Q: The target is a UPF0033 domain-containing protein from Sulfuracidifex: MRSEVNLVGLCCSVPQLIVYSKVKKMKDNDVLEVVVERGSSQEQDVVMVIKKFGIDLVYSDEGDLRRYVIELPKARPRGLP

The starting nanobody, numbered sequentially along its chain, is: EVQLVESGGGLVQPGGSLRLSCAASGGTISDLLVGWFRQAPGKEREFVAAIDDFNGWRAYADSVKGRFTISADNSKNTAYLQMNSLKPEDTAVYYCAKVEGDKITDWGQGTLVTVSS

Here is the predicted structure of the unmutated complex.
Amino acid sequence: MRSEVNLVGLCCSVPQLIVYSKVKKMKDNDVLEVVVERGSSQEQDVVMVIKKFGIDLVYSDEGDLRRYVIELPKARPRGLP
Amino acid sequence: EVQLVESGGGLVQPGGSLRLSCAASGGTISDLLVGWFRQAPGKEREFVAAIDDFNGWRAYADSVKGRFTISADNSKNTAYLQMNSLKPEDTAVYYCAKVEGDKITDWGQGTLVTVSS
């Protein structure tokens, strides 16, 4: 299943909580797209979560926005379903 | 069905400390992503801290980093929020809740923390 979350305008580690919680619930073949402002604290939060789960950093730029594409690795690190 | 009960609130002077508890029943605390939130009068509920003890993950709001510490004790099935260096701005009703995706459920009834000069 493919879903999107837009974190633009959020602050104060709320983006980290949202992304962590969503990734934790992902299943095989799920795709989660995360939209952030480039260079923002939201982006920093997202990158920290991606690295925590051992997920590759995959993104595309849309002007001042960056869209991260998150998919579970085939060989799962600790903490993933 | 998981139930969460907050306790430990009270009146404290600025610079003081309190420890809040979030006791779980109907589930195991380490299986949950537990968050602390707070709401001051007339304001929106805001995120404070979260823990996923099984995965060793913690997060804090910027306003509390370095002052608050979230932890869990599986033997007591309880999450804790240690609040140090309290400020009047920390005055609020504090809630714990289960976080699932972008959904927050199983809210406790809240515990009042008052920090007054």

A: Structures and effects on binding are all computed here, with no experiment behind them.

Q: The first trial is N55->V in the binder's CDR2, where asparagine hydrogen-bonds to target Y20 and, through a backbone bond, to K52. What happens?

A: Predicted affinity falls, and no reliable pose emerges. Valine's side chain cannot hydrogen-bond, which probably matters beside Y20. The starting design remains the incumbent, the best so far.

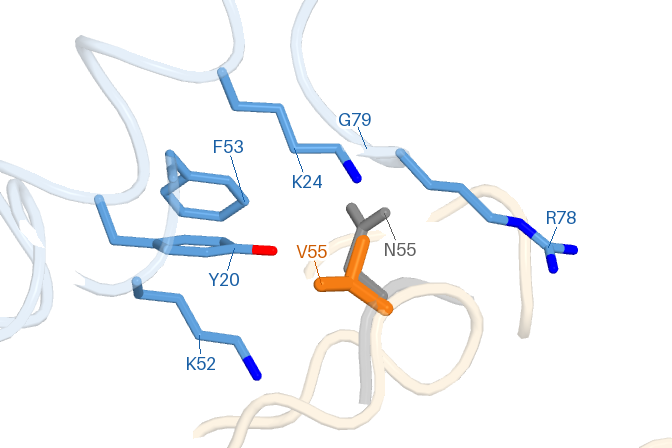
N55->V near target Y20, K24 and K52, with the old side chain gray, the new one orange and target residues blue. In every panel, a dashed line is a polar contact in that particular model; only those that persist from model to model count as bonds in the text.

Q: What about D53->E, at a CDR2 position with no consistent target contact?

A: Predicted affinity is essentially unchanged, so the swap is not kept. Glutamate finds no lasting partner either.

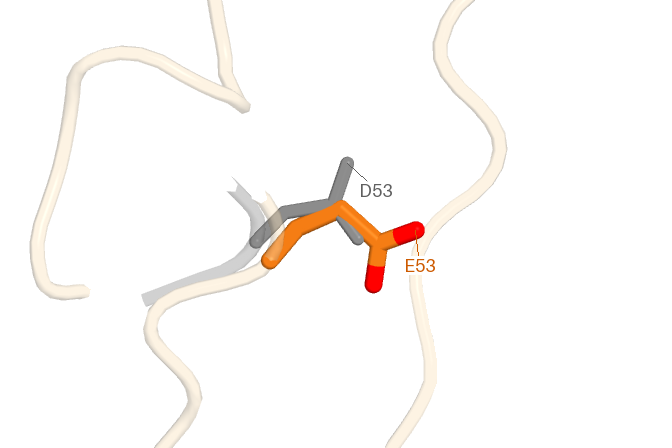
D53->E, with no target residue close enough to draw.

Q: L33 in CDR1 rests against the target's helical L17, Y20 and S21. How does L33->A fare?

A: Predicted affinity falls sharply, and the binder's placement becomes uncertain. Alanine probably leaves a hollow where leucine fits the helix.

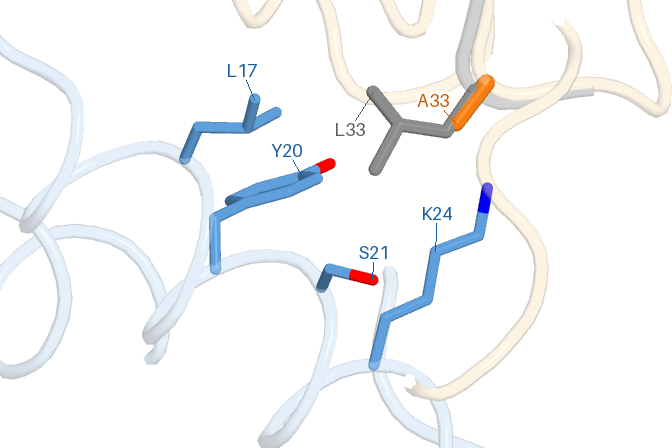
L33->A laid onto the earlier pose, by target L17, Y20 and S21.

Q: And R58->H in CDR2, where arginine only grazes target Q16?

A: Predicted affinity holds about level, and the incumbent stays. Histidine also just brushes Q16, and although binder W57 loses touch with target K52, position 58 seems peripheral.

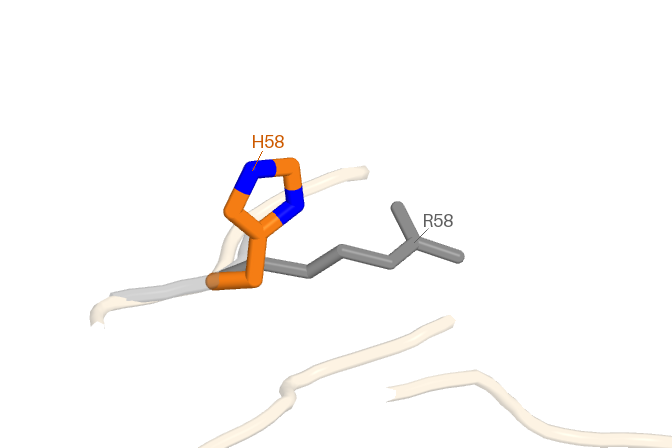
R58->H, with no target residue near enough to show.

Q: Next, N55->D comes with I104->F. N55 bonds to target Y20 and K52, while I104 in CDR3 has no stable contact. What results?

A: Predicted affinity rises, making this the incumbent. D55 keeps the Y20 hydrogen bond and forms a salt bridge with K52, while F104 lies against target L17. Binder D102 gains contact with target I18 but loses its K22 salt bridge. Either the added charge or the hydrophobic contact could help; their shares are unknown.

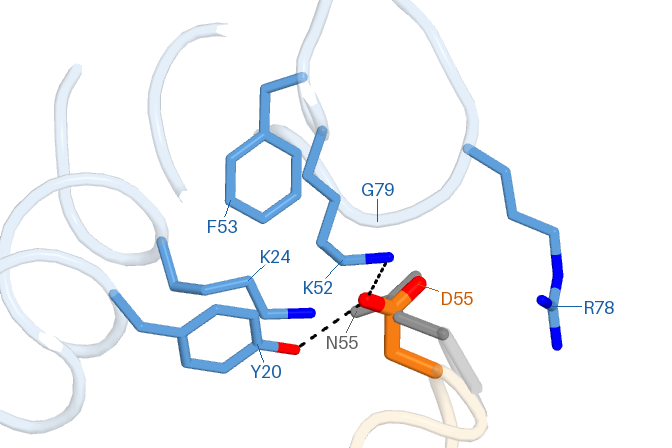
N55->D beside target Y20, K24 and K52.

Q: G101 in CDR3 makes a backbone hydrogen bond to target S21. What does G101->E do?

A: Predicted affinity falls. Glutamate keeps that bond, touches target K22 and K25, and pairs with K22's charge. However, binder L33 and V99 lose target L17, and D55 switches its salt bridge from K52 to K24. A side chain here may disturb how the binder sits.

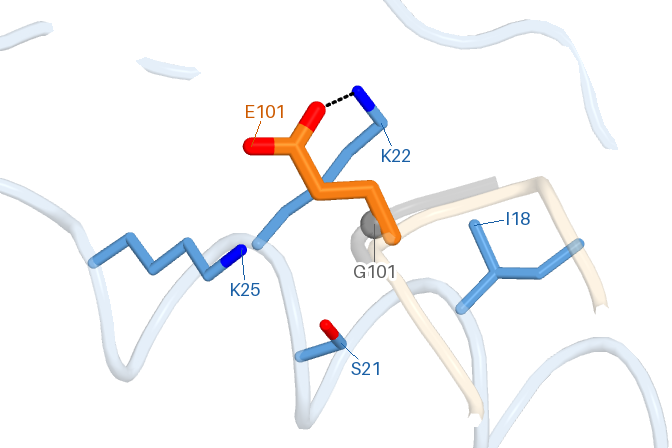
G101->E among target I18, S21, K22 and K25.

Q: W57 in CDR2 covers target Q16, L17, Y20 and K52. What follows from W57->R?

A: There is a fall in predicted affinity. Arginine retains only L17 and Y20, and the pose moves: binder L33 leaves Y20 and S21 for I18, and framework F47 leaves target S13. Tryptophan's broad ring likely steadies the binder better than a flexible chain does.

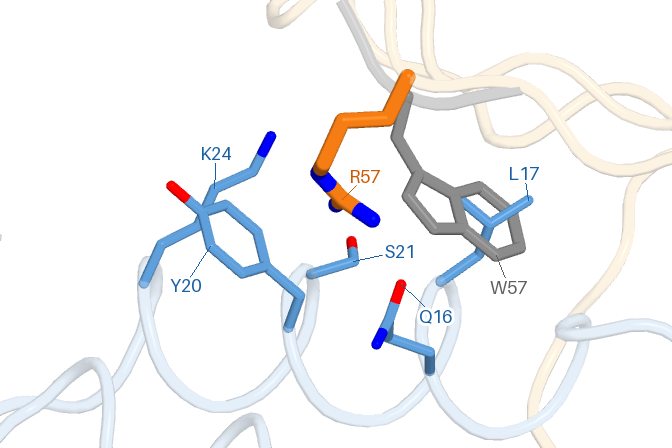
W57->R with the old binder laid onto the new pose, near target Q16, L17 and Y20.

Q: How about E100->D in CDR3, where glutamate leans on target K25 and forms a salt bridge with it?

A: Predicted affinity rises, and the swap joins the incumbent. Aspartate keeps the bridge, and binder F104 gains contact with target V14 and I18. The shorter acid may let CDR3 settle more snugly.

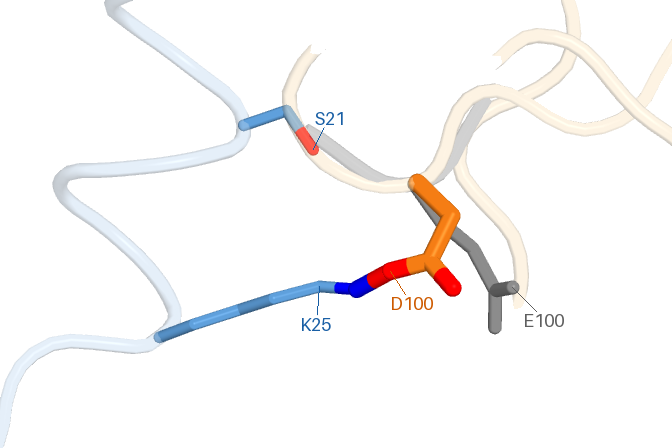
E100->D near target S21 and K25.

Q: One trial pairs A59->G in CDR2 with G101->N. A59 touches target Q16, and G101 has its backbone bond to S21. What is the outcome?

A: Predicted affinity falls steeply, with no dependable pose. Removing A59's methyl could cost contact, and asparagine could crowd position 101, but the two effects cannot be separated.

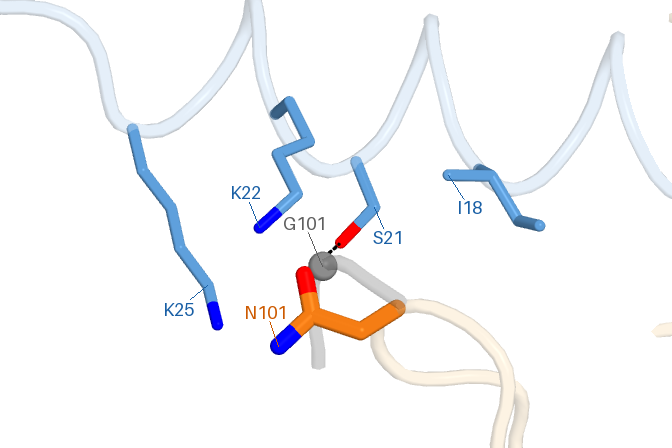
G101->N by target I18, S21, K22 and K25.

Q: Back at L33, against target L17, Y20 and S21, what does L33->Y give?

A: A large fall in predicted affinity, and no trustworthy pose. Tyrosine is probably too bulky where alanine was too small, suggesting a closely fitted space.

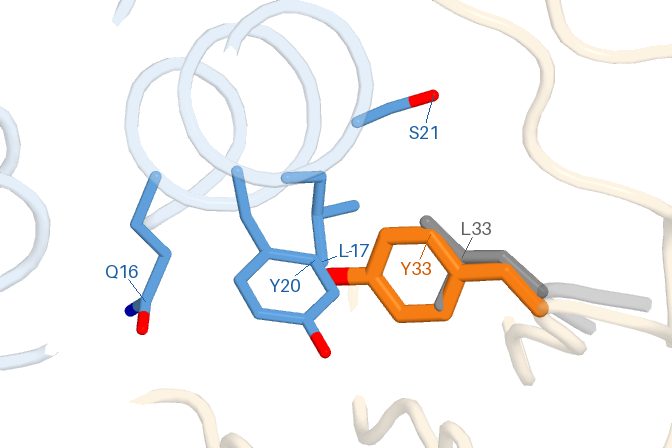
L33->Y facing target L17, Y20 and S21.

Q: Now L33->Q comes with D52->Y. L33 has those same helix contacts, while D52 in CDR2 touches and hydrogen-bonds to target Y20 and forms a salt bridge with K24. How does the pair do?

A: Predicted affinity falls a long way, and the pose is unresolved. Glutamine brings polarity to a largely hydrophobic spot, and tyrosine removes the charge facing K24. Either could be responsible.

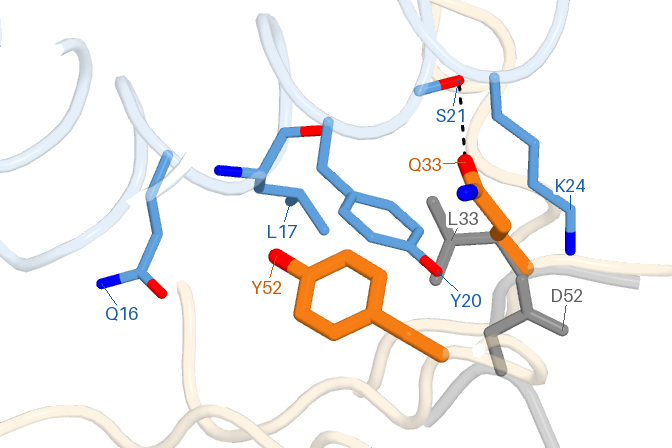
L33->Q and D52->Y near target L17, Y20, S21 and K24.

Q: V99 in CDR3 touches target L17. What about V99->M?

A: Predicted affinity falls heavily, leaving no convincing pose. Methionine is also hydrophobic, so its greater length or lack of branching is the likelier problem.

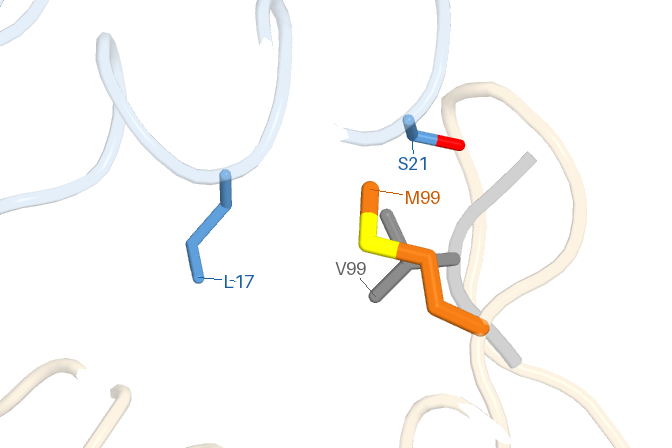
V99->M beside target L17 and S21.

Q: What of D55->Q with W57->M? In the incumbent, D55 hydrogen-bonds to target Y20 and has a salt bridge with K24, while W57 covers Q16, L17, Y20 and K52.

A: The fall in predicted affinity is large, and the binder has no clear placement. A charge and a broad ring vanish together, so neither can be singled out.

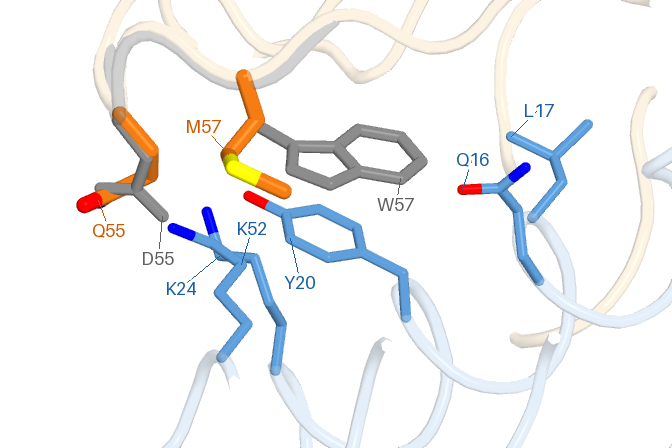
D55->Q and W57->M laid onto the earlier pose, near target L17, Y20, K24 and K52.

Q: And D52->W alone, replacing the aspartate that bonds to target Y20 and K24?

A: Predicted affinity falls sharply. Tryptophan touches both residues but makes neither the hydrogen bond nor the salt bridge, and binder L33 loses Y20. Mere contact apparently cannot replace a small acid's polar bonds here.

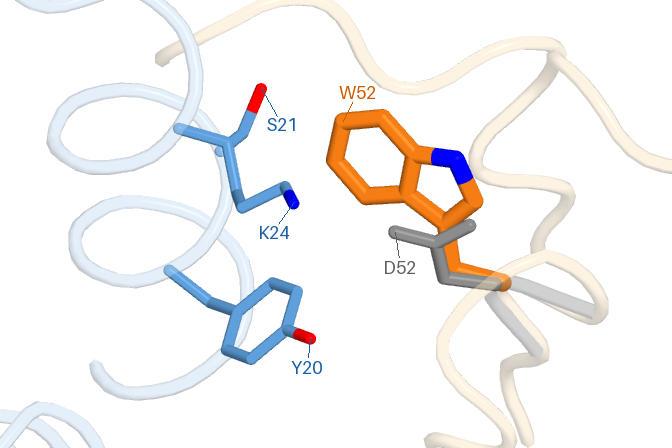
D52->W against target Y20, S21 and K24.

Q: A59 in CDR2 touches target Q16. What happens with A59->L?

A: Predicted affinity rises greatly, giving a new incumbent. Leucine reaches target S13, in a loop, as well as Q16 and L17 on the helix, though binder W57 gives up Q16. It probably fills space that alanine leaves open.

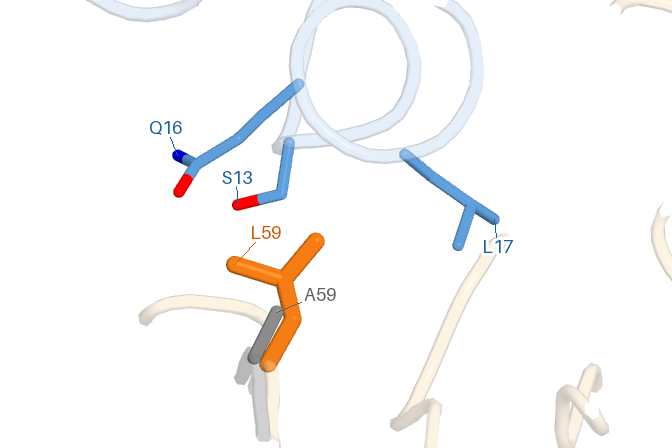
A59->L by target S13, Q16 and L17.

Q: Consider D55->N with F104->V. D55 bonds to target Y20 and K24, and F104 rests on L17 and I18. How does that compare?

A: Predicted affinity falls far below the incumbent's. N55 keeps the Y20 bond, makes a backbone bond to K52 and touches target G79, but has no salt bridge. V104 makes no lasting contact, and binder D102 loses I18. New contacts elsewhere, including binder Y60's backbone bond to S13, do not compensate. The charge, the ring or both may matter.

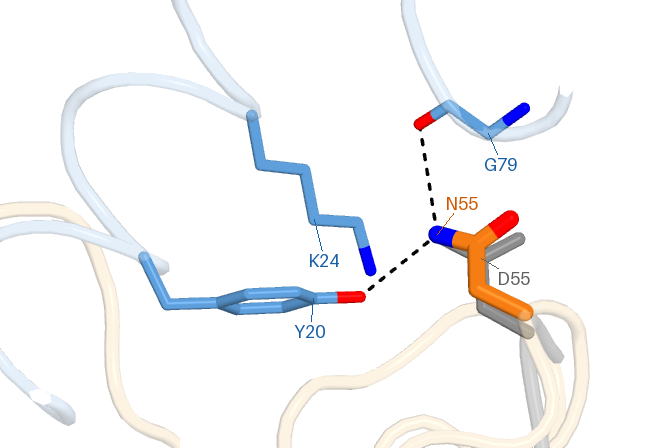
D55->N near target Y20, K24 and G79.

Q: What does G101->K do, at the glycine whose backbone bonds to target S21?

A: Predicted affinity falls. Lysine preserves the bond and touches target K22 and K25. Like charges may repel, but glutamate also loses ground here, so a preference for glycine's small size or flexibility explains both better.

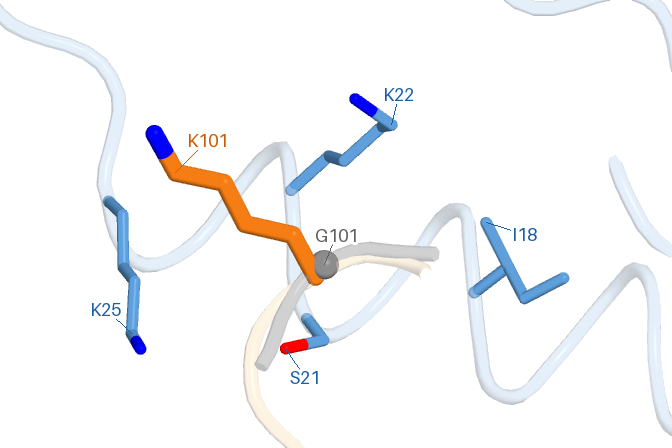
G101->K among target I18, S21, K22 and K25.

Q: And W57->F with F104->W? W57 lies on target L17, Y20 and K52, and F104 on L17 and I18.

A: Predicted affinity falls substantially. F57 holds only Y20, while W104 touches V14 and L17 but not I18. Binder D102 stops resting on K22, although Y60 gains its backbone bond to S13. Ring size may matter at either position; this pair cannot show which.

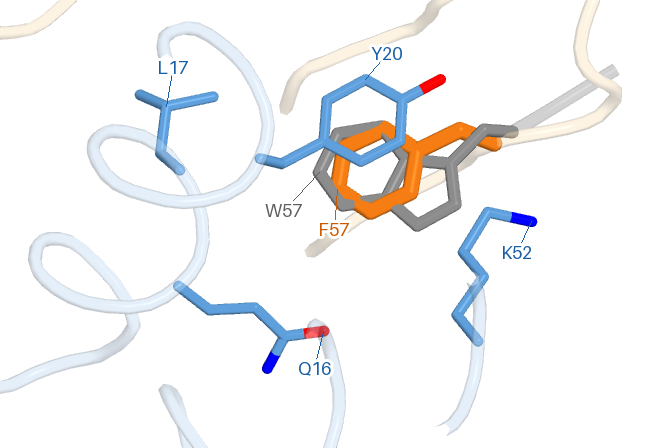
W57->F near target Q16, L17, Y20 and K52.

Q: Which design is best overall?

A: The incumbent carrying N55->D, A59->L, E100->D and I104->F. Its predicted affinity is far above the start's, and its interface is modelled with confidence.

Its sequence is: EVQLVESGGGLVQPGGSLRLSCAASGGTISDLLVGWFRQAPGKEREFVAAIDDFDGWRLYADSVKGRFTISADNSKNTAYLQMNSLKPEDTAVYYCAKVDGDKFTDWGQGTLVTVSS

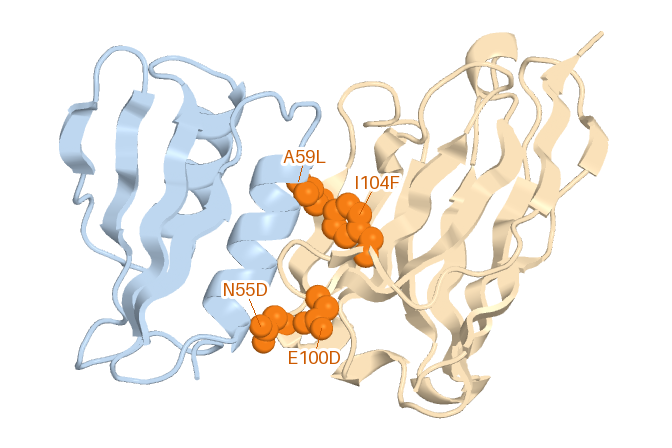
The whole final complex, with the target pale blue, the binder pale orange and the changed side chains as orange spheres.

Q: What does this target want from a binder?

A: The predictions favor closely fitted hydrophobic side chains around target L17, I18 and Y20. On the binder, that means leucine at 33 and 59, tryptophan at 57 and valine at 99. Phenylalanine at 104 and the unvaried framework F47 complete the cover of L17.

Around that core they favor short acids: binder D52 and D55 toward target Y20 and K24, D100 toward K25, and the unvaried D102 toward K22. D55 and F104 are supported only as a pair. Binder position 101 does best as glycine, with its backbone bonded to target S21, while 53 and 58 tolerate the swaps tried.

The predictions argue against resizing L33, lengthening V99, giving up W57's broad ring, putting an aromatic at 52 or valine at 55, and adding a side chain at 101, even one that gains a salt bridge.